A protein surface rich in leucine, isoleucine and alanine offers few polar groups for a partner to recognize, so how should a binder's side chains meet it? That was the problem at a largely helical site on a bacterial family 2 glycosyl transferase, approached with a 65-residue minibinder. All structures and binding effects described here were computed, and none was measured.

Target sequence: MALPGITVITPSYNQASFIQETIESVLSQGYPSLQYLIIDGASTDDTAAVVAPYTDRLTFLSEPDRGQTDAINKGLRMATGEVVCWLNSDDYFLPGTLQAVGTFFANNPAALWLTGDCLIINESGQPIQGPIKTYKRLLRSLSPAAFLGLTNAVCQPATFWRRNAHEQLGYLHENLRYTMDYDWWLRLGQAQPPVVSGQVFSAFRIHSASKGGSQFEQQFAEDYETLCRNEPSPVVRGLHRLHNQLITTAYRLLK

Starting binder: MDYTEEEKDEIIEDILLIGAVMSAIVIGLDIEEVFDKFAAALLETAPNPEKYRERVERLRELLRR

Modelled complex:
Amino acid sequence: MALPGITVITPSYNQASFIQETIESVLSQGYPSLQYLIIDGASTDDTAAVVAPYTDRLTFLSEPDRGQTDAINKGLRMATGEVVCWLNSDDYFLPGTLQAVGTFFANNPAALWLTGDCLIINESGQPIQGPIKTYKRLLRSLSPAAFLGLTNAVCQPATFWRRNAHEQLGYLHENLRYTMDYDWWLRLGQAQPPVVSGQVFSAFRIHSASKGGSQFEQQFAEDYETLCRNEPSPVVRGLHRLHNQLITTAYRLLK
Amino acid sequence: MDYTEEEKDEIIEDILLIGAVMSAIVIGLDIEEVFDKFAAALLETAPNPEKYRERVERLRELLRR
Repeated sequence: MALPGITVITPSYNQASFIQETIESVLSQGYPSLQYLIIDGASTDDTAAVVAPYTDRLTFLSEPDRGQTDAINKGLRMATGEVVCWLNSDDYFLPGTLQAVGTFFANNPAALWLTGDCLIINESGQPIQGPIKTYKRLLRSLSPAAFLGLTNAVCQPATFWRRNAHEQLGYLHENLRYTMDYDWWLRLGQAQPPVVSGQVFSAFRIHSASKGGSQFEQQFAEDYETLCRNEPSPVVRGLHRLHNQLITTAYRLLK
Repeated sequence: MDYTEEEKDEIIEDILLIGAVMSAIVIGLDIEEVFDKFAAALLETAPNPEKYRERVERLRELLRR
């Protein structure tokens, strides 16, 4: 059996500064059956000009959208690959990623989804956040079936799933501002635990967050509500809430 | 309330070790085994390994009570 088709979706809005590196990281994979979709929310910066040289090797759709989740869902509905993922327009894949992913799914026909590791980088591309990254890596590897109950330790740009999951599980929930990925991982995890890879598939770029703290509070409130929709155990819910308070404190100390 | 850089590192390390205990409970694994795995891995990122080992031993003793 040949390697499966892979669809990569890049949601985009005003990302001219980063999107070229993202595009080149996908195309340089040289994956034989690649569908690359850039779903752009009618950018007003130079994004379209940056993408233009690549349009013979990808699909660029630019139109108003209702945010990142809407763009991702548009791409998921257009996807033809057996395996799908999204890669934000400021993240990138490491060399060899799509070959490793495709080989994994070809050799593991029963696997629903695969999640690996990522580098955490700042706006300049420099690696950051050693101890929290180490903690999350260990959580993923200790128990793929259970770690999502405690916290979202999934590296989003290092995560791939079978497109047919959408037939049973639906699409990303567009009403979520912060936890649309965590909600999706929880739904995937209820169907089947992820296979966890130790390979570093991608780099995740962190931008400045609000220093007022209100964004963290809103994010963690939505995170808790998202867990509760998917987790009936009061003990797990309580531990998740306490863990959020600890992790929030750790993040505040790093910044 | 300004912590020194050393105090921040120590607080982060302790928070993550407590998180490891909570992880073991949620995952249903042996608490001491999970604690030891996380303690060993976080040593790799510890700016002051000797002080870190001392704090780990104090936390381990608390878990055994």

Each trial made replacements in the reference, meaning the best design so far, beginning with the starting binder.

Trial 1 combined I12R and F38W. Binder I12, in helix 1, lay against target A250, L253 and L254, and F38, in helix 2, against target Y135, L138, L139 and L142. The model returned greatly impaired binding, and the pair was dropped. The variant could not be placed reliably. A charge among nonpolar residues or an oversized ring could have been responsible.

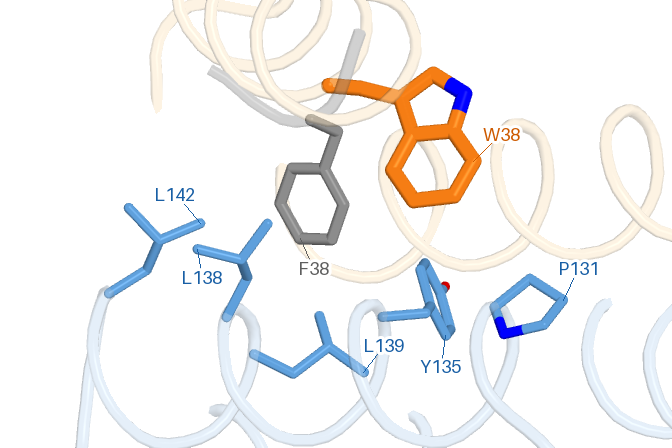
F38W laid onto the earlier pose near target Y135, L138, L139 and L142, with the old side chain gray, the new one orange and target residues blue. In every panel, a dashed line is a polar contact in that particular model; the text counts only contacts that most of the models share.

Trial 2 made S23A in helix 1, where the serine hydrogen-bonded to target Y135. The replacement was predicted to be strongly favorable for binding and entered the reference. The alanine only grazed target L139, L142 and L150, but binder M22, V26 and I27 gained contacts. Burying a hydroxyl among leucines had probably cost more than its hydrogen bond repaid.

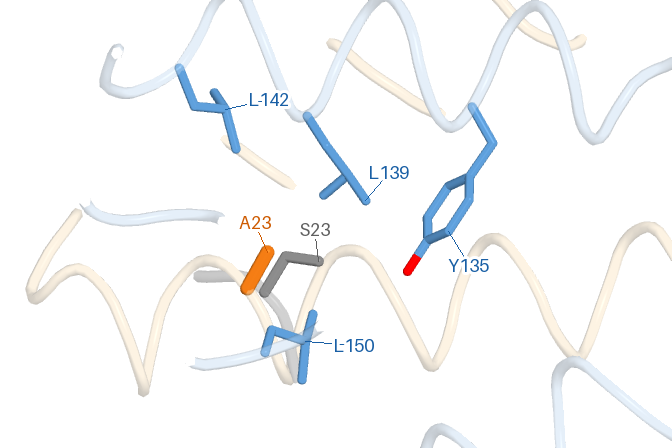
S23A beside target Y135, L139, L142 and L150.

Trial 3 paired L16I and M22F in helix 1. Binder L16 touched target P131, I132 and Y135, while M22 touched target L150, L239, L242, H243 and L246. Carrying both, the binder was modelled as far weaker than the reference. The phenylalanine kept the methionine's partners, but the isoleucine lost target I132, and binder L42 and T45 lost contacts. The less adaptable side chains may have disturbed the seating of helix 2, though neither was tested alone.

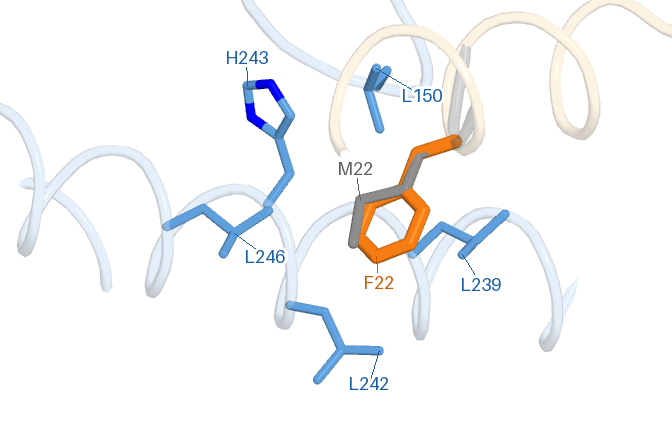
M22F among target L150, L239, L242, H243 and L246.

Trial 4 introduced R58A and L59Y in helix 3, where neither residue had lasting contact with the target. Against the reference, the variant won on predicted affinity and took its place. Both positions remained off the interface. Binder I27 gained target F147, and binder K37 gained target L138 and a hydrogen bond to S141, while binder G19 lost its backbone bond to target Y135. Any benefit was presumably indirect.

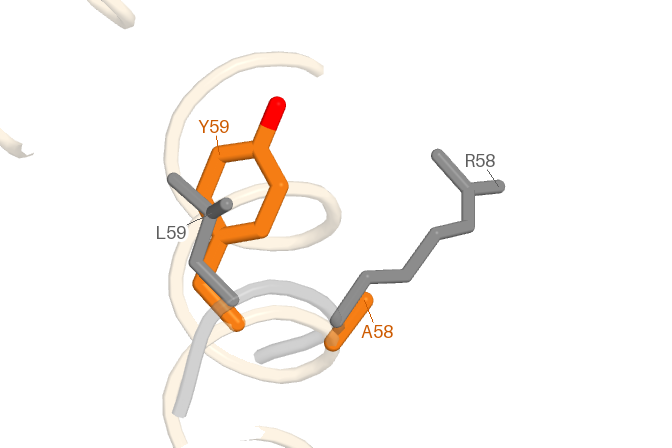
R58A and L59Y, with no target residue near enough to draw.

Trial 5 joined L29E, at a loop residue touching target L142, with T45E, at a helix 2 residue touching target P131. The computed bottom line was essentially unaffected binding, so the reference stood. Binder E29 had no steady partner, whereas E45 met target G130, P131 and T134, hydrogen-bonding to the threonine. Gains and losses may have cancelled, or each may have mattered little.

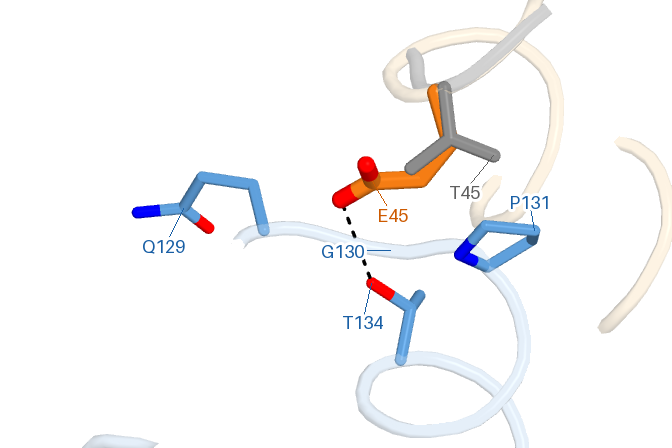
T45E near target Q129, G130, P131 and T134.

Trial 6 made T45E alone, again replacing the threonine that rested on target P131. The model reported about the same binding, and the replacement was not kept. The glutamate formed the same contacts as before. A hydrogen bond often earns little when water could satisfy the same groups. By comparison, L29E had apparently mattered little too.

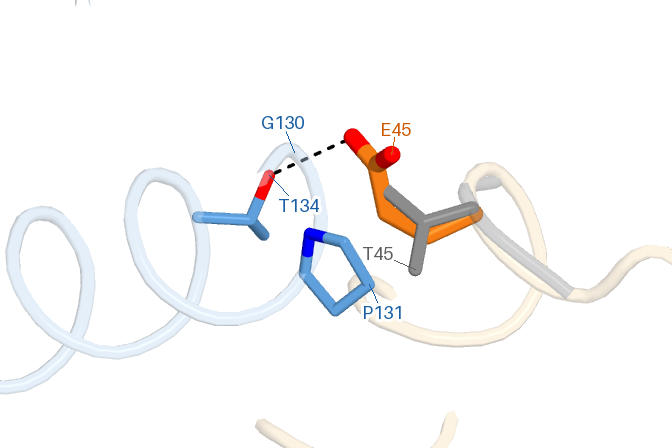
T45E beside target G130, P131 and T134.

Trial 7 combined I27G, L29D and A41G. Binder I27, in helix 1, touched target L142, S143, A146 and F147; L29 touched target L142; and A41, in helix 2, touched target L138. The set was favorable for predicted binding and became the reference. The glycines made only glancing contact and the aspartate none that lasted, but binder V26 reached target A145, and binder L42 traded target P131 for Y135 and L138. Less bulk may have let the helices settle differently, although no single replacement could be credited.

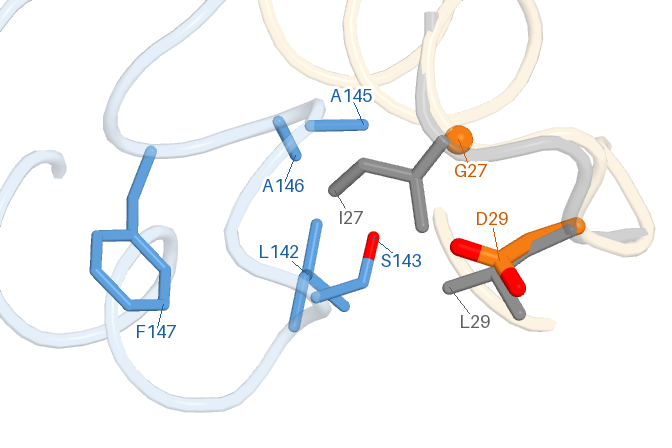
I27G and L29D near target L142, S143, A145, A146 and F147.

Trial 8 made L16Y, M22Q and L42F. Binder L16 sat on target P131, I132 and Y135; M22 on target L150, L239, L242 and H243; and L42, in helix 2, on target T134, Y135 and L138. With these replacements, computed binding fell far below the reference. The tyrosine hydrogen-bonded to the target backbone, but the phenylalanine held no steady contact, and binder K8 and I12 came off target L253. The new rings plausibly crowded a region that had suited leucines.

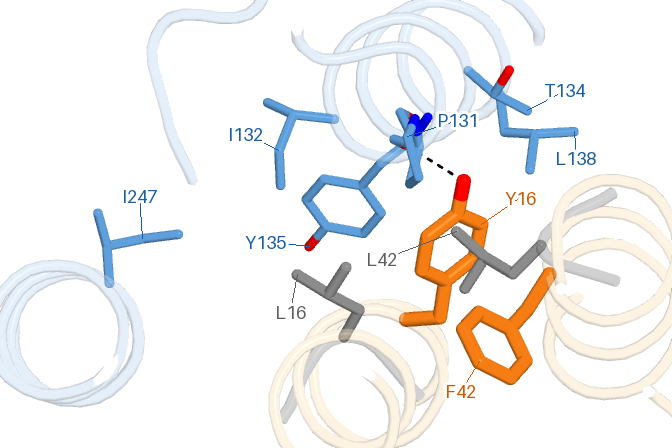
L16Y and L42F around target P131, I132, T134, Y135 and L138.

Trial 9 tested I18M in helix 1, where the isoleucine just brushed target L246. The variant roughly tied the reference on predicted affinity and was set aside. Methionine lay more fully against that leucine, while binder V26 lost target A145. Extra packing here seemed to bring no net return.

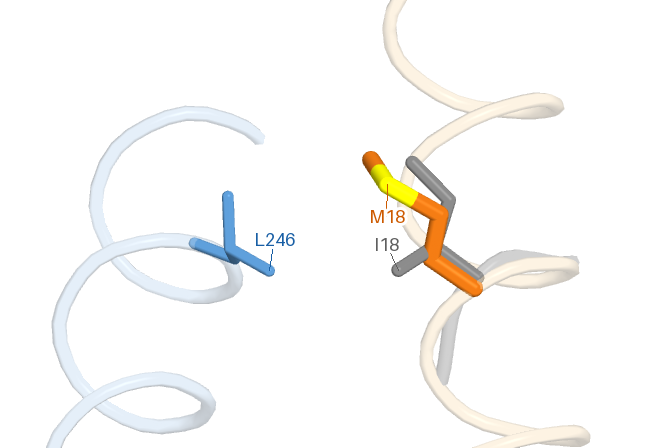
I18M next to target L246.

Trial 10 combined K8I, I25K and F38L. In helix 1, K8 touched target L253 and I25 touched target L239, while F38 still covered target Y135, L138, L139 and L142. The predicted verdict was much poorer binding, leaving the reference in place. No trustworthy arrangement of the complex emerged. A lysine facing a leucine was one suspect, but the effects could not be separated.

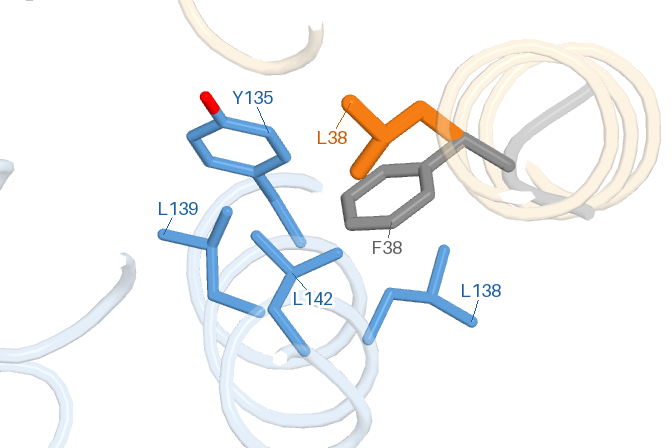
F38L with target Y135, L138, L139 and L142.

Trial 11 paired G19D and V34I. Binder G19, in helix 1, skimmed target Y135, L150 and H243, and V34, in helix 2, touched target L142. The model indicated impaired binding, and neither was kept. The aspartate hydrogen-bonded to target Y135 and H243, and the isoleucine retained the valine's partner. Stripping water from a carboxylate probably cost more than those bonds returned, though V34I may have contributed.

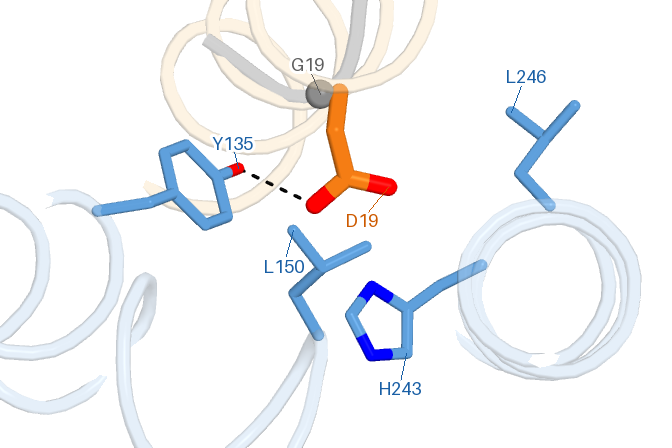
G19D among target Y135, L150, H243 and L246.

Trial 12 made E44D at a helix 2 position with no persistent target contact. It was predicted to be neutral for binding, and the reference stayed. The aspartate also found no partner, as might be expected when a side chain off the interface shortens but keeps its charge.

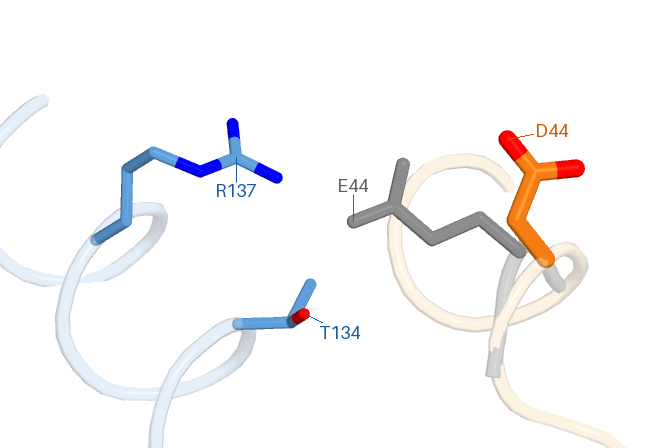
E44D with target T134 and R137.

Trial 13 combined A20L, M22Y and F38Y. Binder A20, in helix 1, lightly touched target Y135; M22 lay among target L150, L239, L242 and H243; and F38 met target Y135 and the nearby leucines. Carrying all three, the binder was predicted to bind far less well than the reference. Its position on the target was too uncertain to read contacts. Added bulk or buried hydroxyls were possible causes.

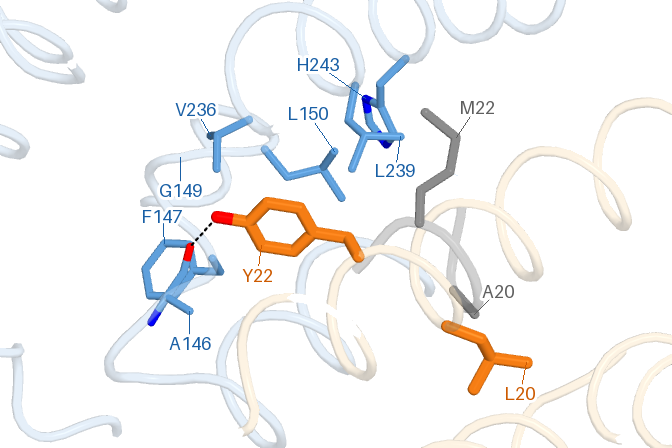
M22Y and A20L with target A146, F147, L150, V236, L239 and H243.

Trial 14 tried A23V, where the alanine sat loosely beside target L139, L142, A146 and L150. Against the reference, the variant about tied on computed affinity and was not adopted. Valine packed against target L139, S143, A146, F147 and L150, but binder V26 lost target L239 and binder V34 lost target L142. Better filling here may have been offset nearby.

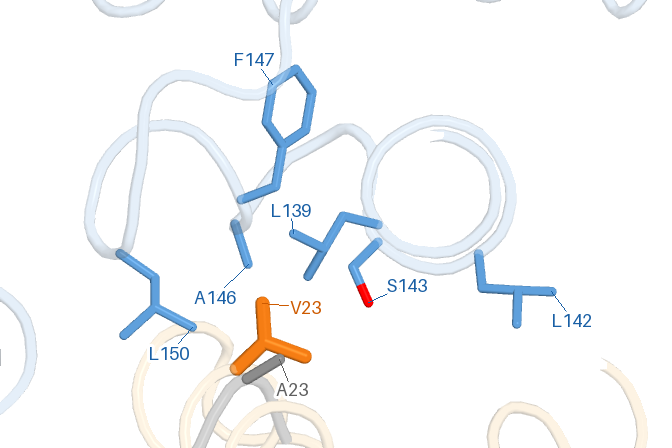
A23V among target L139, L142, S143, A146, F147 and L150.

Trial 15 isolated M22Q, replacing the methionine that touched target L150, L239, L242 and H243. On balance, predicted binding was unaffected, and methionine stayed. Glutamine, similarly long and flexible, retained target L150 and L239. This suggested that the large loss in trial 8 owed more to L16Y, L42F or the combination.

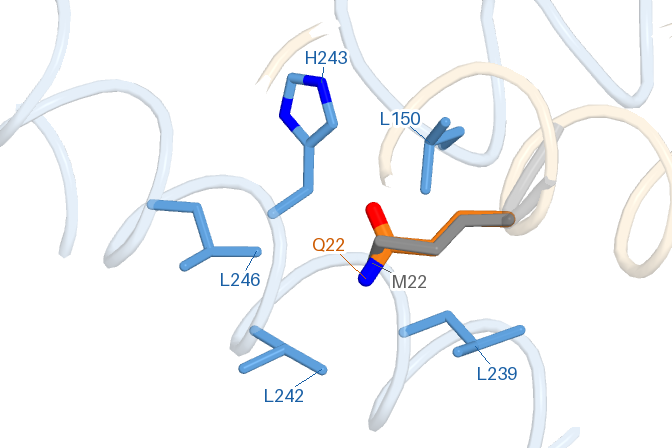
M22Q beside target L150, L239, L242, H243 and L246.

Trial 16 made F38I, removing the ring that covered target Y135, L138, L139 and L142. The model gave practically unaltered binding, and the reference was retained. Isoleucine kept target Y135 and L138, and binder K37 gained a hydrogen bond to the backbone of target S141. The ring thus appeared dispensable, so the loss in trial 10 could not simply be blamed on its removal.

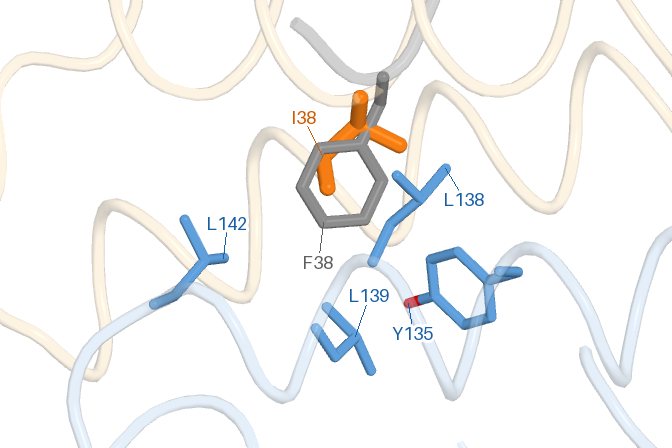
F38I against target Y135, L138, L139 and L142.

The best design overall came from trial 7. It carried S23A, I27G, L29D, A41G, R58A and L59Y, had a confidently modelled interface, and was predicted to bind far better than the start.

Final binder: MDYTEEEKDEIIEDILLIGAVMAAIVGGDDIEEVFDKFAAGLLETAPNPEKYRERVEAYRELLRR

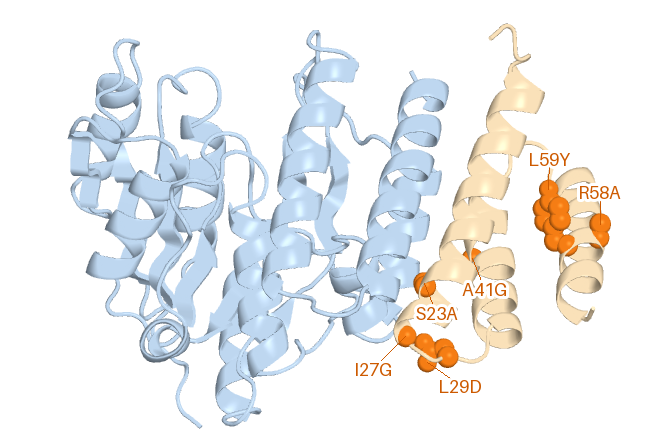
The final complex, with the target pale blue, the binder pale orange and side chains that differ from the start as orange spheres.

The predictions favored a mostly nonpolar face built from two helices. Binder Y3, K8, I11, I12 and I15 covered the target stretch from L246 to L254, and binder M22, I25 and V26 gathered around target L239. Binder L16, V34, F38, L42 and T45 covered target P131 through L142, with binder K37 hydrogen-bonding to target S141.

Within that face, the predictions favored a small nonpolar residue, alanine or valine, at binder position 23, and glycines at 27 and 41 together with aspartate at 29. The helix 3 pair A58 and Y59 helped from outside the interface. Position 22 accepted flexible methionine or glutamine, and 38 accepted phenylalanine or isoleucine. The choices to avoid, on evidence from combined replacements only, were charges at 12, 19 and 25, aromatic rings at 16, 22 and 42, and added bulk at 20 and 38. An extra hydrogen bond or contact was not by itself enough to improve predicted binding.